Student: The target is the 10 kDa chaperonin from Actinomycetes: MARSEITAQPTSARDGLELSFESANADGNSVANTGQQVTVVRSSASSDRLVTQVTGGVVRGLALNDPDVTVPAGSTVVLGPWPTIYNQDDGTVHLDYDDETSLEVAVIEVG

The starting binder is an antibody Fv: VH: QVQLKQSGPGLVQPSQSLSITCTVSGFSLTDQKVHWVRQSPGKGLEWLGVILPRGLTRYNTPFTSRLSINKDNSKSQVFFKMNSLQSNDTAIYYCARLTINRDSSEIYWGQGTLVTVSA VL: DILLTQSPVILSVSPGERVSFSCRASQSVSDYLHWYQQRTNGSPRLLIKYATELVSGIPSRFSGSGSGTDFTLSINSVESEDIADYYCQQKHDGIITFGAGTKLELK

Here is the predicted structure of the unmutated complex.
């Protein structure tokens, strides 16, 4: 029950998508990853935030690196799409934050 | 049930190191941060640092040179080590979950470890 | 680092009185300010989160107000079980800070 799962929001060519954000969870977030999603991180912070994609994937016996992305103060950053080889055993990717405060996240299903 | 169980109390001589093990149950260290906080009569509650699920650590500024937090996920254990203790480090040391979100909160404290630094 | 200044150091009141605890931050923390109660020999218990939100299971006599730099915790009718130390806490840039606390005593 630690991480909060973010539900992907499908795009619509006819109506557009009014994107809905939720607060970044203090223990991180998870996203059911199809390989066709992007994650939007919007910051209202006065300083930079670090977002880490925590992979569970192993390729040829080697663990994949956990990429770190800086979200500059007051900016919005788009992450992904992530290949499904980055998925945890349950089919999700995990997002960790050094500081979740003043961050909002949304996930878009593209495609 | 979420529990954090700490190693027993300690008497530490000046300039020596403190080691405390926090064994957690009811949650996974791959999903949750674990914080360390101490409490003394003179300083009240003082946050020391945190270890994140991936193992990244953050330490309060006065402690960066002498504090080390590590963990073993498979054993559900977090290891706290602080070097060069002096008498003003006498306190009760806690490991804790301090999760506060708008829609929920999960606050759990270990039972505390009384650490006395002899003169 | 953000400094949290709590005042007064000690509050002495009679049962049934209204009391207020002050916490001032050295710079804005928006509403990322939380209040804890700690009874003698107990662990700190979260009362108020995000400056104003009462935590589930906490009596409705507790309330919080403020934003930015000036915050207040209030008890509208103090009871004997409210004898405790009260701390404010904030998180900024990954660092957690507590105030020095305010002790509540009953006369």
């Amino acid at each position: 029950m630690a991480r909060s799962e973010i539900t992907a929001q499908p795009t619509s060519a006819r109506d557009g998508l009014e994107l809905s954000f939720e607060s970044a969870n203090a223990d991180g977030n998870s996203v059911a990853n199809t390989g066709q999603q992007v994650t939007v991180v919007r910051s209202s912070a006065s300083s930079d935030r670090l977002v880490t994609q925590v992979t569970g994937g192993v390729v040829r016996g080697l663990a994949l690196n956990d990429p770190d992305v800086t979200v500059p103060a007051g900016s919005t950053v788009v992450l992904g799409p992530w290949p499904t080889i980055y998925n945890q055993d349950d089919g999700t990717v995990h997002l960790d934050y050094d500081d979740e405060t003043s961050l909002e996240v949304a996930v878009i299903e593209v495609g | 049930q979420v529990q954090l169980k700490q190693s027993g109390p300690g008497l530490v001589q000046p300039s020596q190191s403190l080691s405390i093990t926090c064994t957690v149950s009811g949650f996974s260290l791959t999903d949750q941060k674990v914080h360390w906080v101490r409490q003394s009569p003179g300083k009240g509650l003082e946050w020391l640092g945190v270890i994140l699920p991936r193992g990244l650590t953050r330490y309060n500024t006065p402690f960066t040179s002498r504090l080390s937090i590590n963990k073993d996920n498979s054993k559900s254990q977090v290891f706290f080590k602080m070097n060069s203790l002096q008498s003003n480090d006498t306190a009760i040391y806690y490991c804790a979950r301090l999760t506060i979100n708008r829609d929920s909160s999960e606050i759990y404290w270990g039972q505390g470890t009384l650490v006395t630094v002899s003169a | 680092d953000i400094l949290l200044t709590q005042s007064p150091v000690i509050l002495s009141v009679s049962p049934g009185e209204r009391v207020s605890f002050s916490c001032r931050a050295s710079q804005s923390v928006s509403d990322y300010l939380h209040w804890y109660q700690q009874r003698t020999n107990g662990s700190p218990r979260l009362l108020i989160k995000y400056a104003t939100e009462l935590v589930s299971g906490i009596p409705s006599r507790f309330s919080g107000s403020g934003s930015g730099t000036d915050f207040t915790l209030s008890i509208n009718s103090v009871e004997s079980e409210d004898i405790a130390d009260y701390y404010c806490q904030q998180k900024h840039d990954g660092i957690i800070t507590f105030g020095a606390g305010t002790k509540l005593e009953l006369k």

Where do they meet?

Tutor: At the target's N-terminus and its stretches around Asp27, Arg49, Asp68 and Asp98. Every structure and outcome we discuss is computed rather than measured. H: and L: mark the binder's heavy and light chains, each numbered sequentially; unprefixed residues are the target's. Each trial changes the reference, the best design so far, which only an improvement replaces.

Student: H:Arg97 forms a salt bridge with Asp27. Suppose lysine were in its place. Would predicted binding be poorer?

Tutor: No, about as good as before. Lysine keeps the bridge, so either positive group seems to serve.

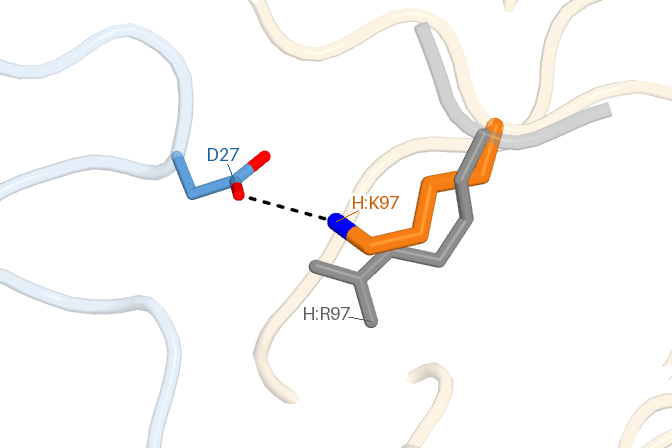
Lysine (new, orange) in place of H:Arg97 (old, gray), with the target's Asp27 (blue). Here and below, any dashes link polar atoms that lie close in one sampled model; the discussion ignores those that don't recur across predictions.

Student: Would alanine in place of that same H:Arg97 alter predicted binding?

Tutor: Yes, it weakens it. Alanine makes no lasting target contact. Together with lysine, this suggests that Asp27 needs a positive partner here.

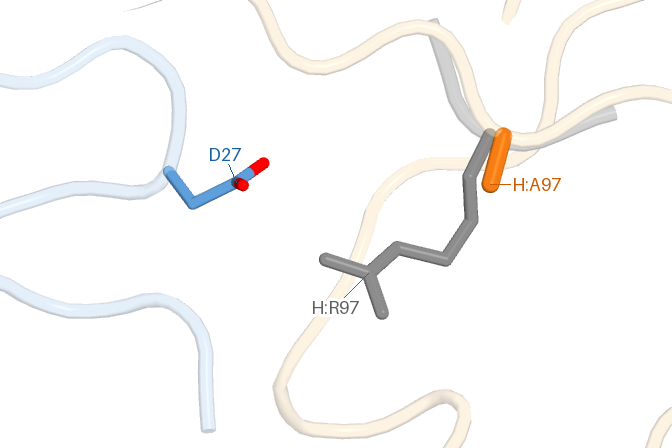
Alanine in place of H:Arg97, with Asp27.

Student: H:Pro53 only grazes Arg3 and Asp96. Is binding predicted to be better or worse with glutamine in its place?

Tutor: Better, so this becomes the reference. Glutamine rests against Asp96 and hydrogen-bonds to the Asp27 backbone. Proline cannot donate a hydrogen bond, which may explain the gain.

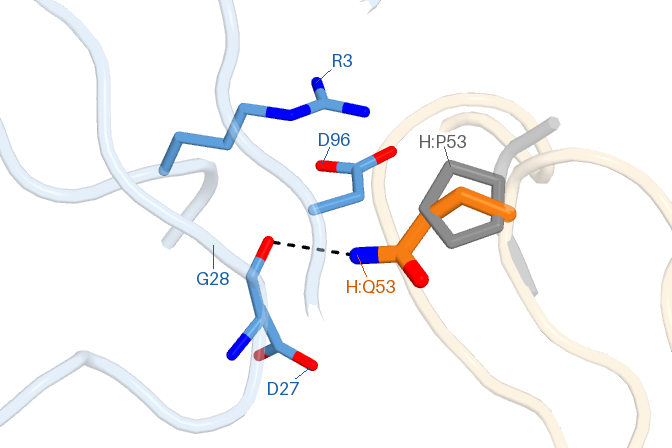
Glutamine in place of H:Pro53, with Arg3, Asp27 and Asp96.

Student: L:Lys91 pairs with Glu100 and lies against Thr101. Should tyrosine in its place bind worse?

Tutor: Yes, far worse than the reference, by prediction. Tyrosine touches both and hydrogen-bonds to Glu100, but cannot form a salt bridge. H:Lys33 gains a bridge to Glu100 while losing its bond to the Tyr97 backbone. Lost charge and added bulk probably both matter.

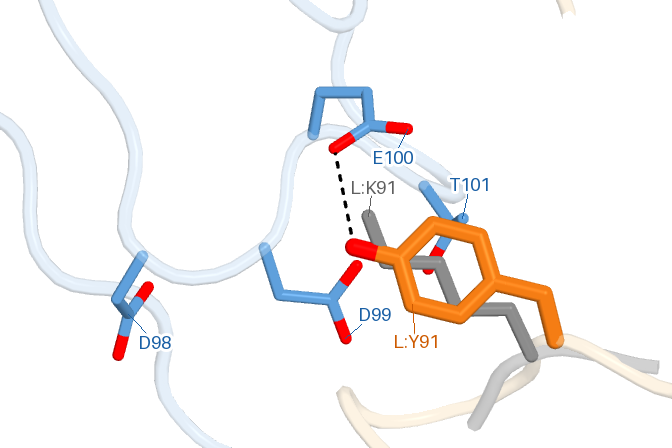
Tyrosine in place of L:Lys91, with Glu100 and Thr101.

Student: H:Arg58 lies against Asp98 in a salt bridge. With lysine in its place, would we expect a poorer binder?

Tutor: No, it is predicted to do about as well. The packing goes but the bridge survives, so charge may matter more than shape.

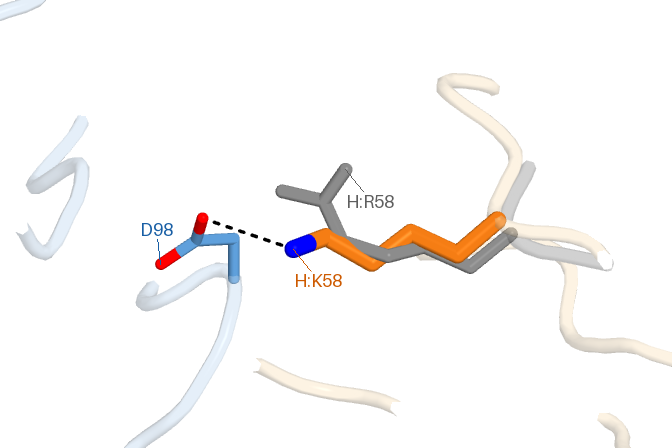
Lysine in place of H:Arg58, with Asp98.

Student: H:Asn101 touches Asn25 and hydrogen-bonds to the Ala26 backbone. Would tyrosine in its place make a difference?

Tutor: Yes, predicted binding is much weaker. The model finds no reliable placement for the binder, so I cannot describe new contacts. Perhaps the ring is too large where a small amide meets the target's backbone.

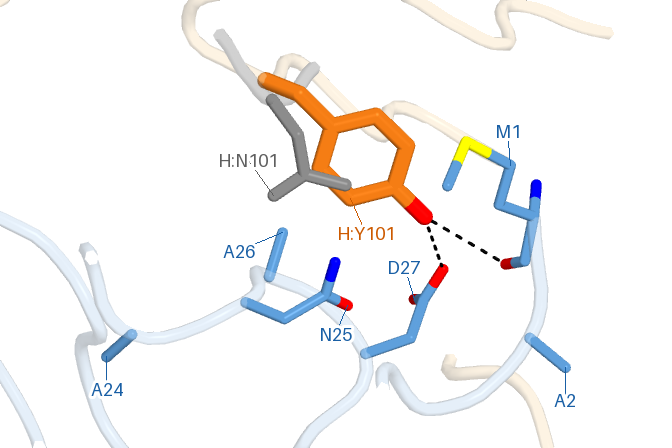
Tyrosine in place of H:Asn101, with Asn25 and Ala26.

Student: H:Leu52 sits against Asp98. Better or worse with lysine in its place?

Tutor: Worse, the prediction says. Despite its opposite charge, lysine hardly reaches Asp98. H:Arg58 loses its bridge there, and the hydrogen bonds from H:Thr30 to Arg3 and H:Lys33 to Tyr97 disappear. Another positive charge may unsettle neighbours that leucine supports.

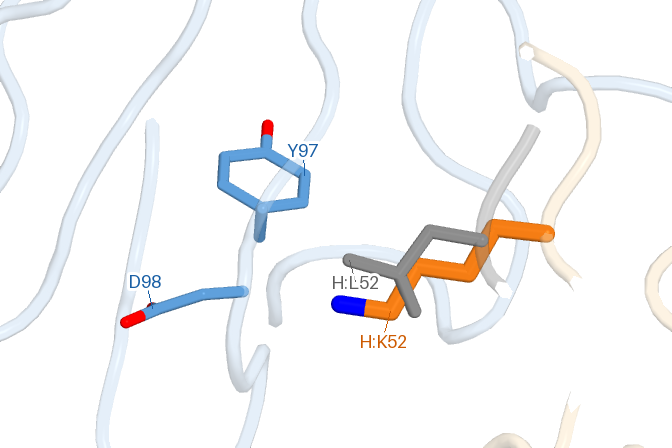
Lysine in place of H:Leu52, with Tyr97 and Asp98.

Student: H:Lys33 hydrogen-bonds to the backbones of Ala26 and Tyr97. Should arginine in its place fall below the reference?

Tutor: Yes, it is predicted to bind worse. It keeps only the Tyr97 bond, although H:Arg54 gains one to Thr52. Lysine's compact tip probably fits between the two backbones better than arginine's broad, flat one.

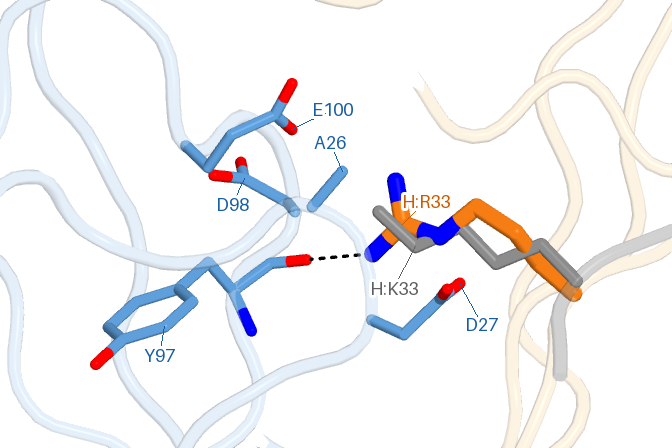
Arginine in place of H:Lys33, with Ala26 and Tyr97.

Student: H:Gln32 just brushes Ala2 and Asp27. Suppose tyrosine stood in its place. Would the binder be poorer?

Tutor: No, better by prediction, and the change is carried forward. The ring packs against both residues, plausibly filling space that glutamine leaves open. H:Arg54 also picks up a hydrogen bond to Thr52.

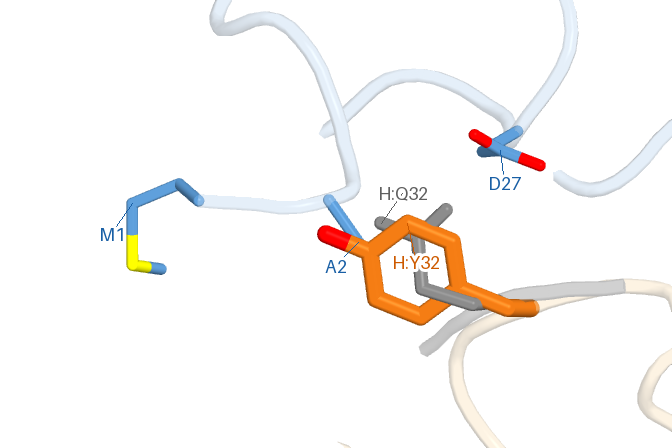
Tyrosine in place of H:Gln32, with Ala2 and Asp27.

Student: Besides touching and hydrogen-bonding to Thr52, H:Arg54 forms a salt bridge with Asp68. Would glutamine in its place bind differently?

Tutor: No, essentially no differently in the model. Glutamine loses the bridge and that bond, but still touches Thr52 and hydrogen-bonds to Asp96. Either the new bond compensates or the old ones contribute little.

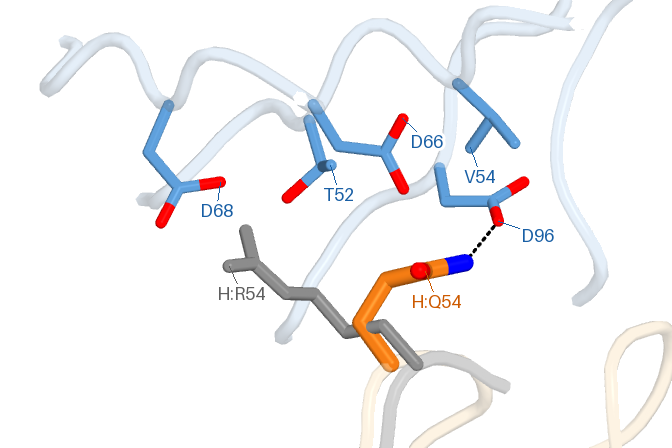
Glutamine in place of H:Arg54, with Thr52, Asp68 and Asp96.

Student: H:Thr99 presses against Asp27 and hydrogen-bonds to it. Is serine in its place better or worse?

Tutor: Predicted binding is better, giving a new reference. Serine keeps the hydrogen bond without the packing, and H:Arg54 loses its bond to Thr52. Dropping the methyl group might ease crowding, but the contacts alone don't explain the gain.

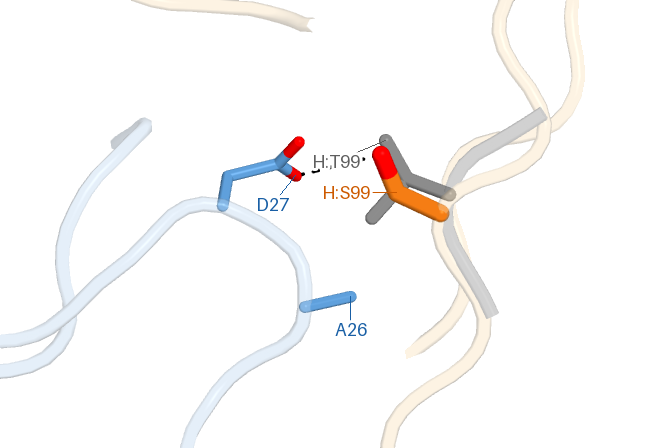
Serine in place of H:Thr99, with Ala26 and Asp27.

Student: H:Leu56 scarcely meets Leu50. Should methionine in its place bind worse?

Tutor: No, the prediction is about the same as for the reference. Methionine packs against Leu50, and H:Arg54 gains a salt bridge with Asp66. Extra contacts in this part of the site seem to add little.

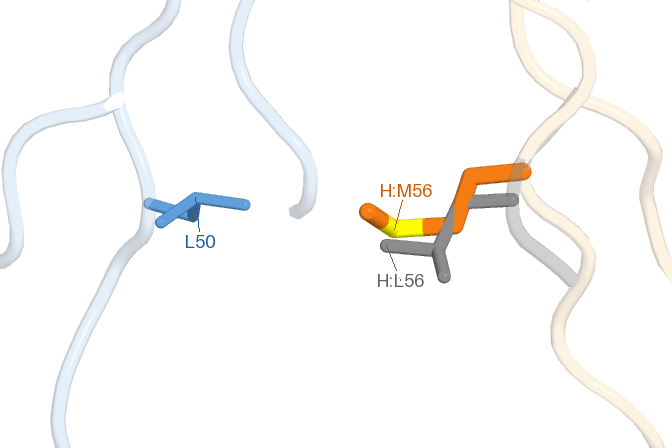
Methionine in place of H:Leu56, with Leu50.

Student: H:Gln53 hydrogen-bonds to the Asp27 backbone. Would histidine in its place make a poorer binder?

Tutor: Yes, a poorer one is predicted. Histidine keeps the bond and presses on Asp27 and Asp96, so lost contacts are not the explanation. Its rigid ring may fit less comfortably than a flexible amide.

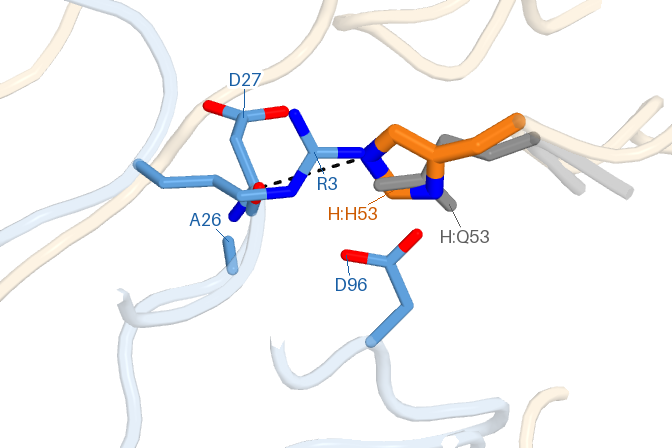
Histidine in place of H:Gln53, with Asp27 and Asp96.

Student: H:Leu98 has no lasting contact with the target. Would phenylalanine in its place change anything?

Tutor: Predicted binding is essentially unchanged. Phenylalanine makes no lasting contact either, which is presumably why.

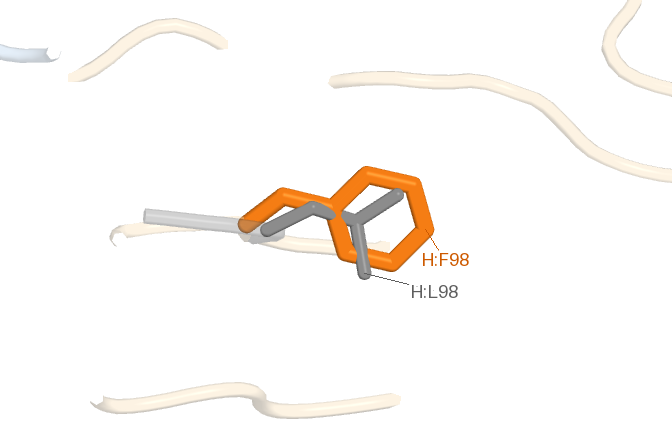
Phenylalanine in place of H:Leu98, with no target residue close enough to draw.

Student: Take H:Gln53 again, with its bond to the Asp27 backbone. Better or worse with lysine in its place?

Tutor: Far worse, in the prediction. Lysine keeps that bond, packs against Asp27 and forms a salt bridge with Asp96, while H:Arg54 gains one with Asp66. But the new charge lies near positive Arg3, and the bonds from H:Thr30 to Arg3 and H:Lys33 to Tyr97 vanish. Repulsion and disturbed neighbours probably outweigh the bridges.

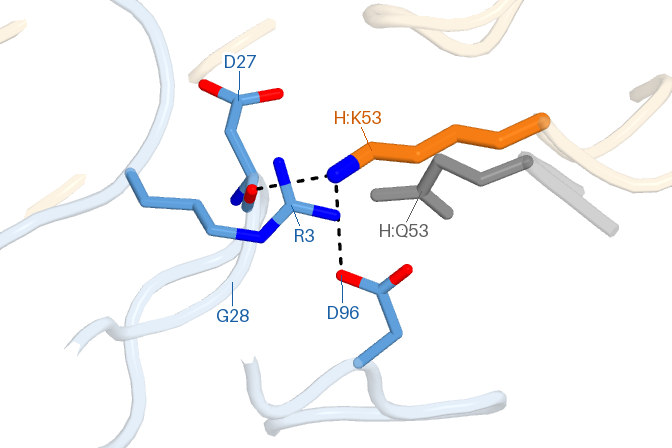
Lysine in place of H:Gln53, with Arg3, Asp27 and Asp96.

Student: H:Arg54 lies against Thr52 and pairs with Asp68. Should asparagine in its place bind worse than the reference?

Tutor: No, about the same is predicted. Asparagine only skims Thr52 and has no salt bridge. Since glutamine is tolerated too, the Asp68 bridge looks dispensable.

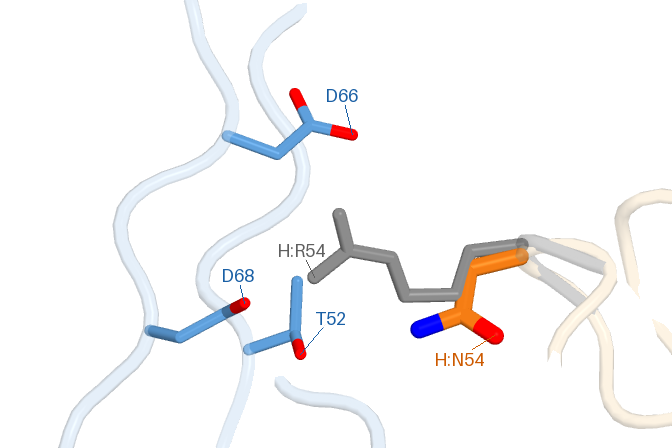
Asparagine in place of H:Arg54, with Thr52 and Asp68.

Student: Which design is best overall?

Tutor: The one with glutamine in place of H:Pro53, tyrosine in place of H:Gln32 and serine in place of H:Thr99. It is predicted to bind far better than the start, with a confidently modelled interface in which H:Tyr32 also hydrogen-bonds to the Ala2 backbone.

Its sequence is: VH: QVQLKQSGPGLVQPSQSLSITCTVSGFSLTDYKVHWVRQSPGKGLEWLGVILQRGLTRYNTPFTSRLSINKDNSKSQVFFKMNSLQSNDTAIYYCARLSINRDSSEIYWGQGTLVTVSA VL: DILLTQSPVILSVSPGERVSFSCRASQSVSDYLHWYQQRTNGSPRLLIKYATELVSGIPSRFSGSGSGTDFTLSINSVESEDIADYYCQQKHDGIITFGAGTKLELK

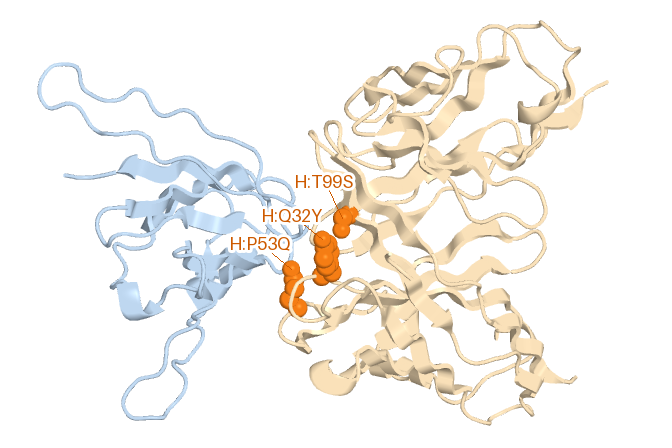
The final complex, with the target pale blue, the binder pale orange and side chains differing from the start as orange spheres.

Student: So what does this target want from a binder?

Tutor: The predictions favor close attention to the loop around Asp27: a positive residue at H:97, a small hydroxyl at H:99, a packing tyrosine at H:32, and neutral amides at H:53 and H:101 to hydrogen-bond to its backbone. Along Tyr97 to Glu100, they favor lysine at H:33 and L:91, leucine at H:52, and arginine or lysine at H:58. H:54, H:56 and H:98 tolerate the changes tried.

They argue against rings at H:53, H:101 and L:91, against arginine at H:33, and against adding positive charge simply because the site is acidic, particularly beside Arg3 or at H:52.